Target, ferrous iron transporter FeoA-like domain-containing protein from bacteria: MIPLSMVEKGKKVKVLRFRGGKGLEARLQNLGIMQGAVLTVINNSGGPVIVSRDNSRIVLGKGISHKVIVEYI

Starting antibody Fv, with VH and VL each numbered sequentially: VH: EVQLVQSGAEVKKPGESLKISCKGSGYSFTSYFIGWVRQMPGKGLEWMGFIYPDESFTNYAPSFQGQVTISADKSISTAYLQWSSLKASDTAMYYCARLEDDEFGMILKSWGQGTLVTVSS VL: DIQMTQSPSSLSASVGDRVTITCRASQSIDGYLAWYQQKPGKAPKLLIYAADKLQSGVPSRFSGSGSGTDFTLTISSLQPEDFATYYCQQSFINIWTFGQGTKVEIK

In silico complex, binder last:
């Protein structure tokens, strides 16, 4: 398992857990980023990570994407 | 040094179109988000939305969705804020700002000088 | 949406006074909060990020505290150049909400 911040462009991952506080977790869940969610990494050039979920694109800053723990699928 | 230079003040009539600009220099333009902030006369700061120029990805605050267009031209390191039909209520100062990304969220560290838009009949 | 409520909306103070401004979020934002200073005719300036971290070049008389929903900006000894309007802002994902602002005026 690895931070989302380390996933290269084009890969699919499943969200396992979060390293952040409850406020961050709640905000991410409202965006559909929750345990079991499948994300496709649209862009990761070492800064913010852009992910796709169900054809919706979400931007996660580097600090936030580091706190999202995922596995490759 | 990071600089954001905005286009000059505008005086317009209701119904006219307008496109104002924010030119970034001193950094890799495509690597950072550019946000727009409105400040109506005598009022506070209002978040409008942002663009990530590398992907032309935009996001708007709900009250501004469908009201303005945020865009960028990567070849000249410039972001834009655009109205198709101005209203008197669009009279305000408009700031662009570069979003800084770190472990503590995305913050507005570098700001343009502002563009005053006046819409009057 | 997360609403940010500042209080007071304005205050009058003398040079040398200790000034405290509060900001309340409608739901927890952990520590993802920034404070900005704006002087008339000028763009806002970042003072505090991550609730309590001082931005480079900002005088140490400014400090921030709080987490969750309740946050404070403190100016330990007000200086003439500190008469300005102060804004809090939640620095969360995709949407950033400002407080209404607090105007600090000369008594």
């Amino acid at each position: 398992m690895i931070p989302l911040s380390m996933v290269e462009k084009g890969k699919k991952v499943k969200v396992l857990r979060f390293r952040g506080g409850k406020g961050l977790e709640a905000r991410l869940q409202n965006l559909g980023i929750m345990q079991g969610a499948v994300l496709t990494v649209i862009n990761n050039s070492g800064g913010p990570v852009i992910v796709s979920r169900d054809n919706s694109r979400i931007v996660l800053g580097k600090g936030i994407s580091h706190k999202v723990i995922v596995e490759y699928i | 040094e990071v600089q954001l230079v905005q286009s000059g003040a505008e005086v317009k009539k209701p119904g006219e179109s307008l496109k104002i600009s924010c030119k970034g220099s001193g950094y890799s333009f495509t690597s950072y988000f550019i946000g727009w902030v409105r400040q109506m006369p005598g009022k506070g700061l209002e978040w409008m939305g942002f663009i990530y120029p590398d992907e032309s990805f935009t996001n708007y605050a709900p009250s501004f969705q469908g009201q303005v267009t945020i865009s960028a031209d990567k070849s000249i390191s410039t972001a834009y804020l655009q109205w198709s039909s101005l209203k008197a209520s669009d009279t305000a100062m408009y700031y662009c700002a570069r979003l800084e990304d770190d472990e503590f969220g995305m913050i507005l560290k570098s700001w343009g000088q502002g563009t005053l838009v006046t819409v009057s009949s | 949406d997360i609403q940010m409520t500042q209080s007071p909306s304005s205050l009058s103070a003398s040079v040398g006074d200790r000034v405290t401004i509060t900001c309340r979020a409608s739901q927890s934002i952990d520590g993802y909060l920034a404070w900005y200073q704006q002087k008339p005719g000028k763009a806002p300036k970042l003072l505090i990020y991550a609730a309590d971290k001082l931005q480079s070049g900002v005088p140490s008389r400014f400090s921030g505290s709080g987490s969750g929903t309740d946050f404070t900006l403190t100016i330990s000894s007000l200086q003439p150049e500190d008469f300005a309007t102060y804004y809090c802002q939640q620095s969360f994902i995709n949407i950033w909400t400002f407080g209404q602002g607090t105007k600090v005026e000369i008594k």

All structures and binding outcomes here were computed, and none was measured in an experiment.

## Mutant 1

VH Glu103 to Asp, in CDR-H3, left predicted affinity about the same. Glutamate only grazed target Gly63, and the shorter aspartate grazed Gly63 and Ile64 with the same charge. The starting sequence remained the working design.

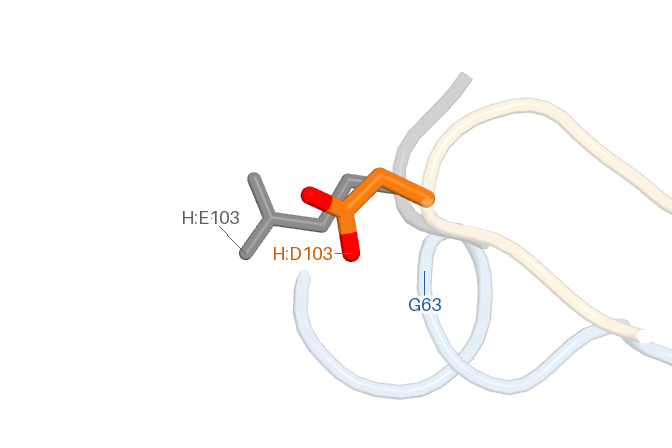
VH Glu103 to Asp near target Gly63, with the old side chain gray, the new one orange and target residues blue. In every panel, a dashed line is a polar contact in that particular model; the text counts only contacts that most of the models share.

## Mutant 2

VH Asp54 to Leu, in CDR-H2, was predicted to be tolerated, without a gain. Both side chains only brushed target Asn43 and Ser45, so the switch from charged to hydrophobic added no real packing. It was not kept.

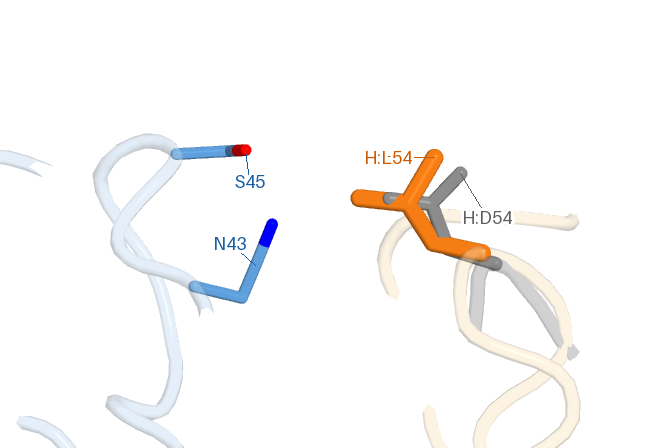
VH Asp54 to Leu beside target Asn43 and Ser45.

## Mutant 3

For VH Asp102 to Ser, in CDR-H3, the predicted effect was neutral. Either residue made only marginal contact with target Gly63, suggesting that the charge contributed little. Aspartate stayed.

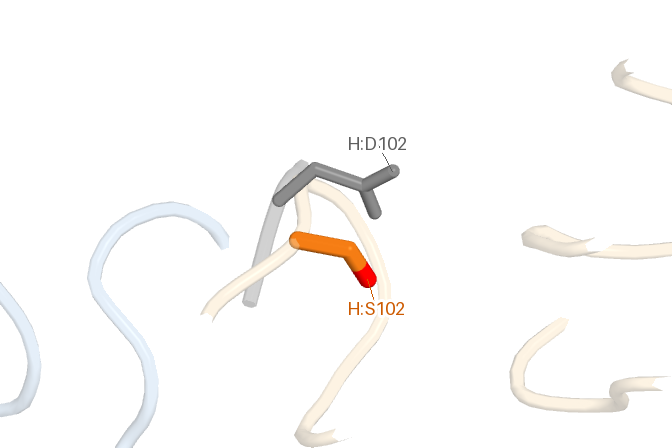
VH Asp102 to Ser, with no target residue close enough to be drawn.

## Mutant 4

This mutant combined VH Phe33 to Leu in CDR-H1 with VL Phe92 to Leu and VL Asn94 to Gln in CDR-L3. Predicted affinity was higher.

VH Leu33 packed against target Pro48 and Val59, as phenylalanine had. VL Leu92 held on to target Leu24 and Arg27 but lost Gly23. VL Asn94 had scarcely reached target Ile58 and Val59, whereas the longer glutamine hydrogen-bonded to the backbone of Val59 and, through its own backbone, to Arg27. Neighboring VL Ile93 gave up its backbone bond to target Arg27 and its packing on Ile64.

Reaching the target strand with glutamine may have helped, but no mutation was tested alone, so none could be credited. All three entered the working design.

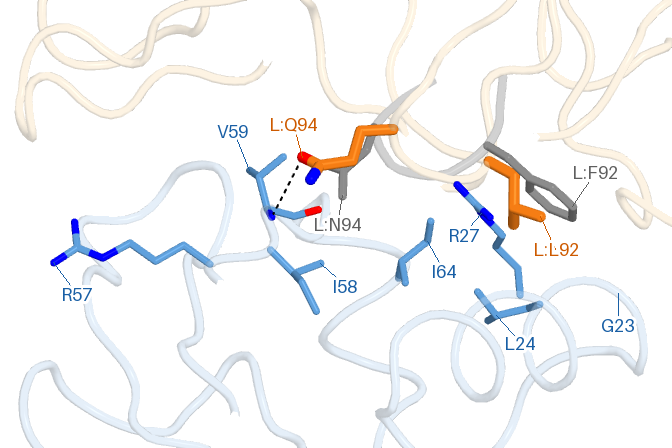
VL Phe92 to Leu and VL Asn94 to Gln, with target Gly23, Leu24, Arg27 and Val59 among the residues drawn.

## Mutant 5

VL Tyr32 to Asp, in CDR-L1, was predicted to be severely damaging. Tyrosine had packed against Ile64 and hydrogen-bonded to Lys67 on a target helix, while aspartate made no lasting contact. Although its charge might have suited the lysine, it was probably too short to reach and had no ring to cover the isoleucine. Tyrosine was retained.

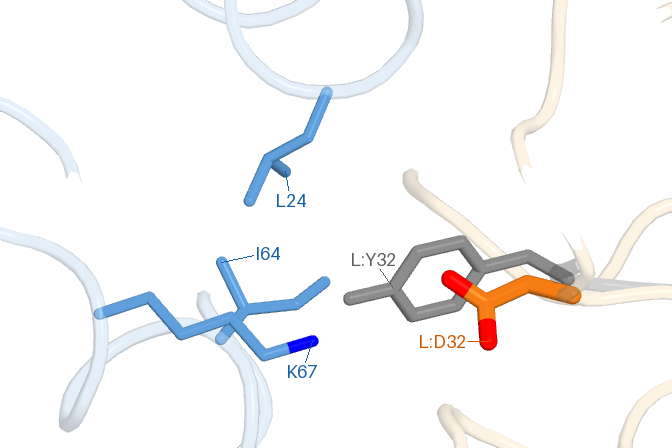
VL Tyr32 to Asp beside target Leu24, Ile64 and Lys67.

## Mutant 6

With VL Asp30 to Lys, also in CDR-L1, the antibody was far less likely to bind, by the model. Aspartate had nestled against target Gly21 and Gly23 and hydrogen-bonded to the backbone of Gly23 and Leu24. These lay at the start of a helix, where exposed backbone NH groups generally welcome a carboxylate. Lysine could not accept such bonds, but the mutant could not be placed reliably on the target, so its contacts were unknown. It was dropped.

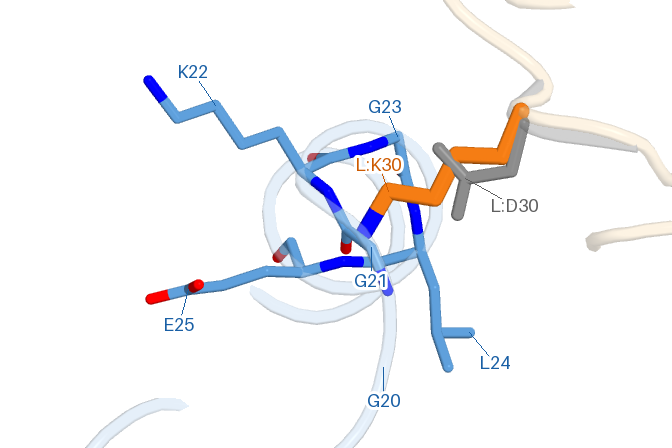
VL Asp30 to Lys, laid onto the earlier design's pose, near target Gly21, Gly23 and Leu24.

## Mutant 7

VL Ile93 to Leu, in CDR-L3, made little difference to predicted affinity. Leucine preserved the packing on target Arg27, Leu28 and Leu31 and added Ile64. This largely hydrophobic patch seemed to accept either isomer, and isoleucine stayed.

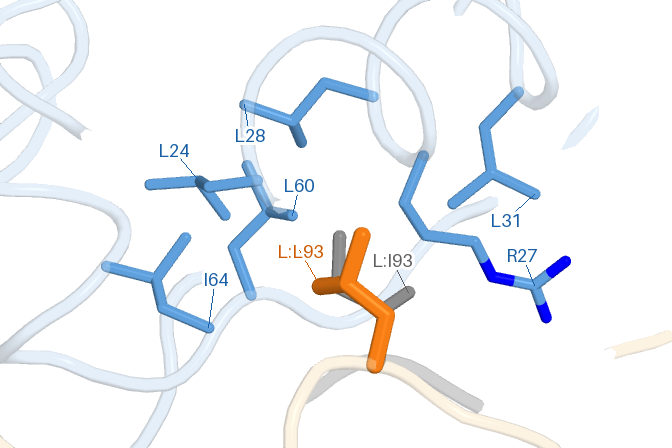
VL Ile93 to Leu among target Arg27, Leu28, Leu31 and Ile64.

## Mutant 8

The mutant carrying VL Asp30 to Leu was predicted to bind worse. Leucine packed on target Gly23 and Leu24 but could not reproduce aspartate's hydrogen bonds to their backbone. VL Gln27 gained a bond to target Arg27, while VH Glu55 lost hold of target Asn43 and VL Leu92 of target Leu24. Together with the lysine result, this suggested that the helix start needed a hydrogen-bond acceptor. Aspartate was kept.

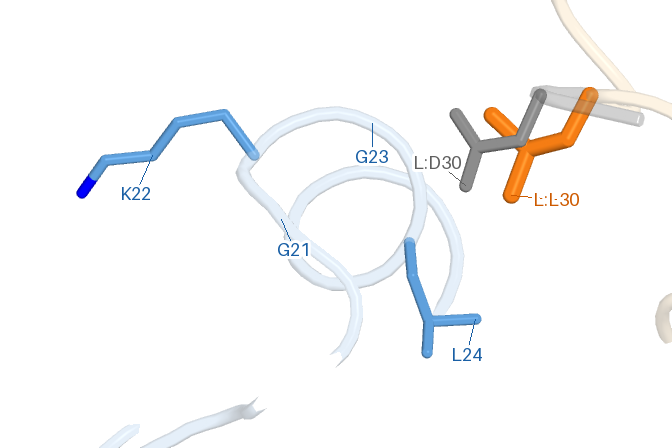
VL Asp30 to Leu against target Gly21, Gly23 and Leu24.

## Mutant 9

VH Asp54 to Val was predicted to be advantageous. In the working design, this aspartate had come to hydrogen-bond with target Asn43, and valine packed against that residue instead. VH Tyr52 and VH Glu55 also lost their bonds to Asn43. The tyrosine left it altogether, bonding to the backbone of target Pro48 and packing on Val59.

Hydrophobicity alone seemed an insufficient explanation, since leucine had been neutral here, albeit in the starting sequence. The compact, branched valine may have let CDR-H2 settle differently. It joined the working design.

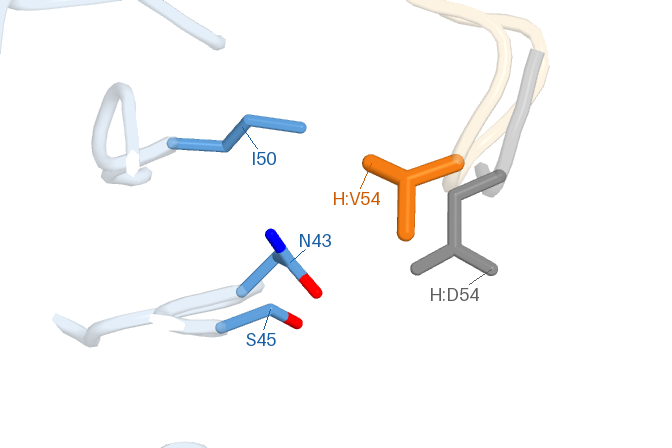
VH Asp54 to Val near target Asn43, Ser45 and Ile50.

## Mutant 10

Changing VH Glu55 to Val, in CDR-H2, left predicted affinity essentially level. Glutamate had formed a salt bridge with target Lys9 and packed on Asn43 and Ile50, while valine kept only Asn43. Other contacts shifted too: target Arg27 gained bonds to VL Gln27 and VL Ser28 and lost one to VL Gln94. The salt bridge appeared dispensable, or its loss was offset. The mutation was not adopted.

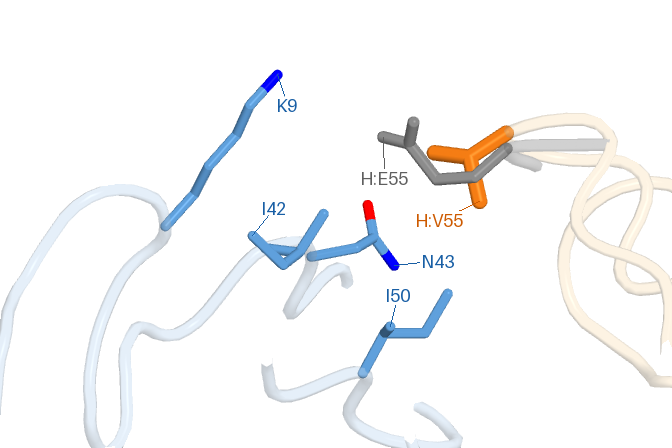
VH Glu55 to Val near target Lys9, Asn43 and Ile50.

## Mutant 11

For VH Tyr52 to Trp, in CDR-H2, the predicted effect was strongly negative. Tyrosine had bonded to the backbone of target Pro48 and packed on Pro48, Ile50 and Val59. Tryptophan packed only on Asn43 and Ile50, and VH Val54 and VH Glu55 lost packing beside it. Lacking the hydroxyl, the broader ring probably could not take up tyrosine's position. Tyrosine stayed.

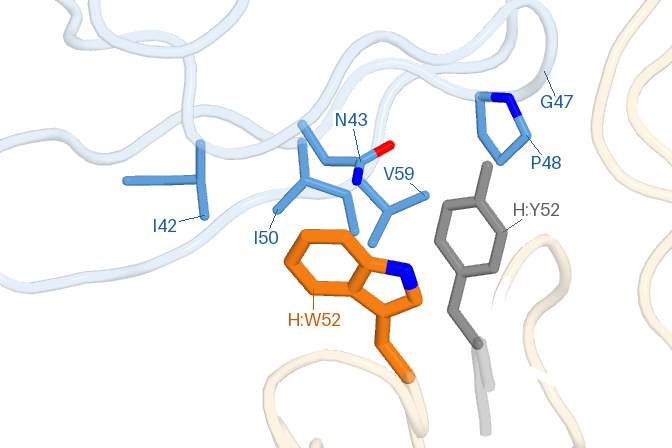
VH Tyr52 to Trp among target Asn43, Pro48, Ile50 and Val59.

## Mutant 12

VL Ser91 to Asn, in CDR-L3, gave higher predicted affinity. Neither residue touched the target consistently, so direct contacts did not explain the gain. Nearby, VL Ile93 regained its backbone bond to target Arg27 and packed on Leu60, while VH Phe57 picked up target Ile58. Asparagine may have acted through the shape of the loop. It was carried into the working design.

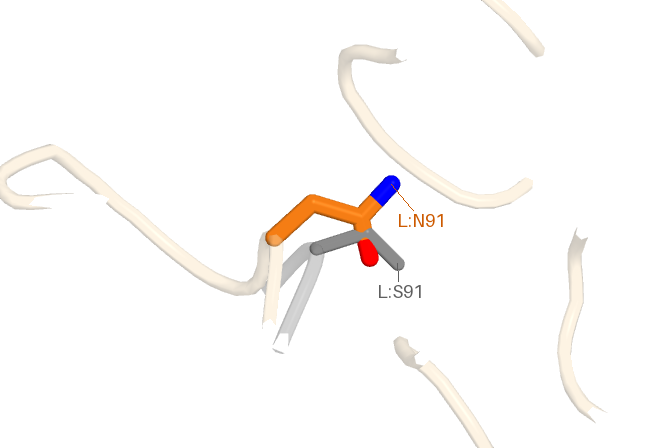
VL Ser91 to Asn, with no target residue near enough to be drawn.

## Mutant 13

With VL Ile93 to Tyr, the antibody was predicted to bind much worse. Isoleucine had by then packed on target Leu24, Arg27, Leu28, Leu31, Leu60 and Ile64. Tyrosine reached Ile58 but lost Leu24, Leu28 and Ile64, and the backbone bonds from VL positions 93 and 94 to target Arg27 disappeared. Since leucine had been tolerated, the patch probably suited a medium aliphatic side chain and could not seat a large ring with a polar tip. The mutation was discarded.

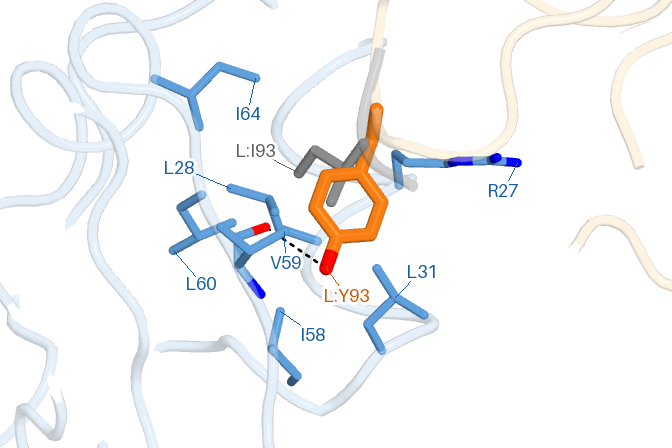
VL Ile93 to Tyr among target Arg27, Leu28, Leu31, Ile58, Leu60 and Ile64.

## Mutant 14

VL Ile95 to Leu, in CDR-L3, was predicted to be tolerated, with no advantage. Both isomers merely skimmed target Arg27, and the working design was unchanged.

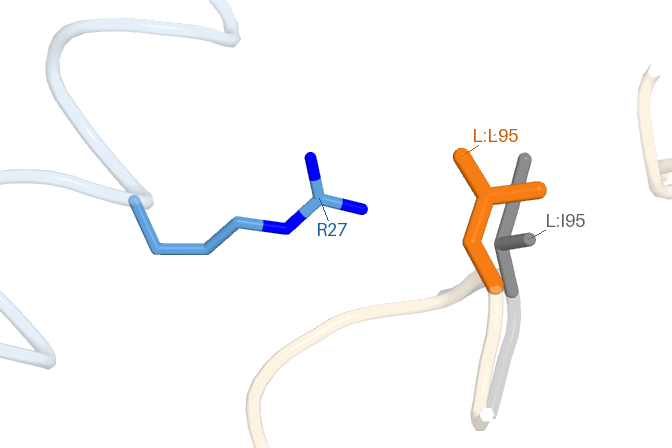
VL Ile95 to Leu near target Arg27.

## Mutant 15

After VH Ser31 to Asn, in CDR-H1, the antibody was about as likely to bind, by the model. Each small polar residue only brushed target Pro48 at the rim of the interface. Serine remained.

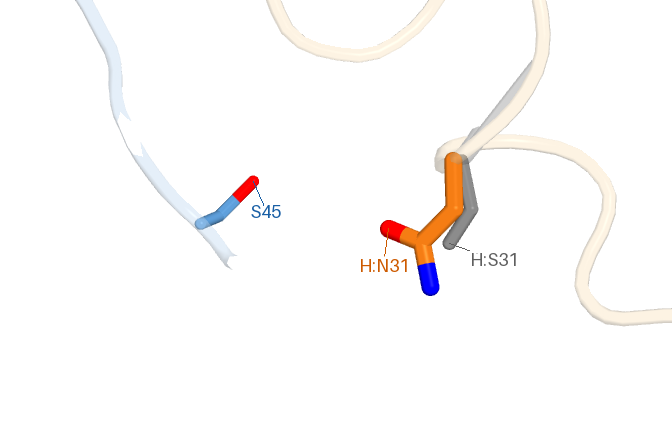
VH Ser31 to Asn near target Ser45.

## Mutant 16

VH Glu103 to Ser had a neutral predicted effect. Serine grazed target Gly63, as glutamate had, and also Lys67. With aspartate tolerated earlier, neither length nor charge seemed important here. Glutamate was left in place.

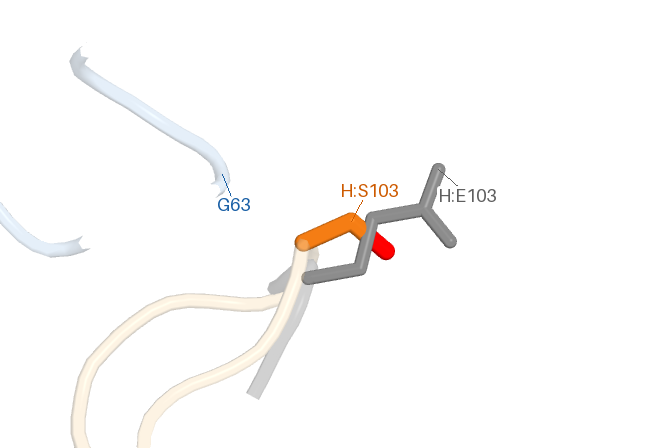
VH Glu103 to Ser near target Gly63.

## Mutant 17

VH Tyr52 to Ile and VH Phe57 to Tyr, both in CDR-H2, were combined with VL Tyr32 to Pro in CDR-L1. Predicted affinity was far lower.

VH Ile52 kept target Ile50 but lost Val59 and Pro48, including the backbone bond. VH Phe57 had covered target Ile50, Arg57, Ile58 and Val59, whereas tyrosine packed only on Arg57. VL Pro32 lost target Ile64 and Lys67 entirely. The blame could not be apportioned, although replacing either original tyrosine alone had already been predicted to be very damaging. None of these mutations was kept.

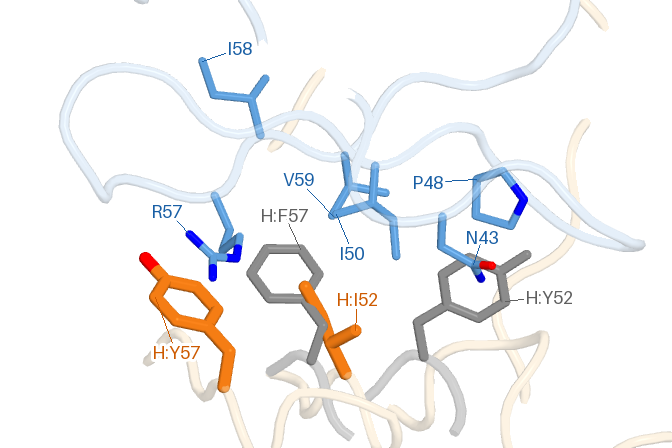
VH Tyr52 to Ile and VH Phe57 to Tyr, with target Pro48, Ile50, Arg57 and Val59 among the residues drawn.

## The final design

The best design overall was mutant 12, carrying VH Phe33 to Leu, VH Asp54 to Val, VL Ser91 to Asn, VL Phe92 to Leu and VL Asn94 to Gln. It was predicted to bind far better than the starting antibody, and its interface was modelled with confidence.

Final sequence: VH: EVQLVQSGAEVKKPGESLKISCKGSGYSFTSYLIGWVRQMPGKGLEWMGFIYPVESFTNYAPSFQGQVTISADKSISTAYLQWSSLKASDTAMYYCARLEDDEFGMILKSWGQGTLVTVSS VL: DIQMTQSPSSLSASVGDRVTITCRASQSIDGYLAWYQQKPGKAPKLLIYAADKLQSGVPSRFSGSGSGTDFTLTISSLQPEDFATYYCQQNLIQIWTFGQGTKVEIK

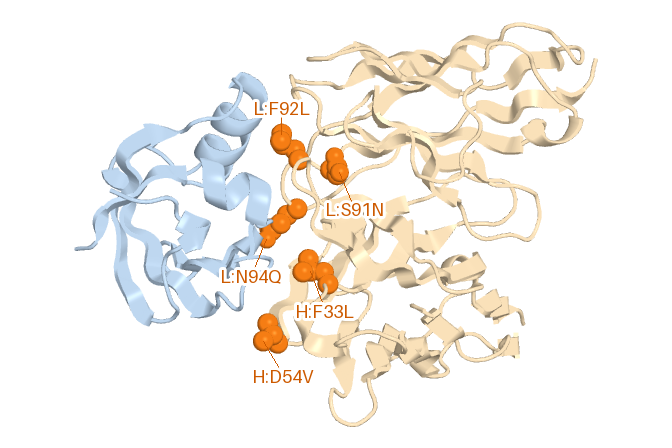
The final complex, with the target pale blue, the antibody pale orange and side chains that differ from the start shown as orange spheres.

## What the predictions favored

On the target's helices, the predictions favored a short acceptor, VL Asp30, for the backbone of target Gly23 and Leu24, and VL Tyr32 to span target Ile64 and Lys67. The hydrophobic patch around target Leu28, Leu31 and Leu60 suited isoleucine or leucine at VL 93. Flanking it, VL Asn91 appeared to help indirectly, while VL Leu92 and VL Gln94 were favored only as part of a combination.

On the target's strands and adjoining loop, the predictions favored VH Tyr52, bonded to the backbone of target Pro48, and a compact VH Val54 against target Asn43. VH Phe57 packed over target Ile50 and Val59, and VH Asp101 bonded to the backbone of target Lys62, though neither was tested alone. VH 31, 55, 102 and 103 and VL 95 tolerated the substitutions tried without a predicted gain.

The changes to avoid, by the model, were lysine or leucine at VL 30, loss of the tyrosine at VL 32 or VH 52, and a bulky ring at VL 93.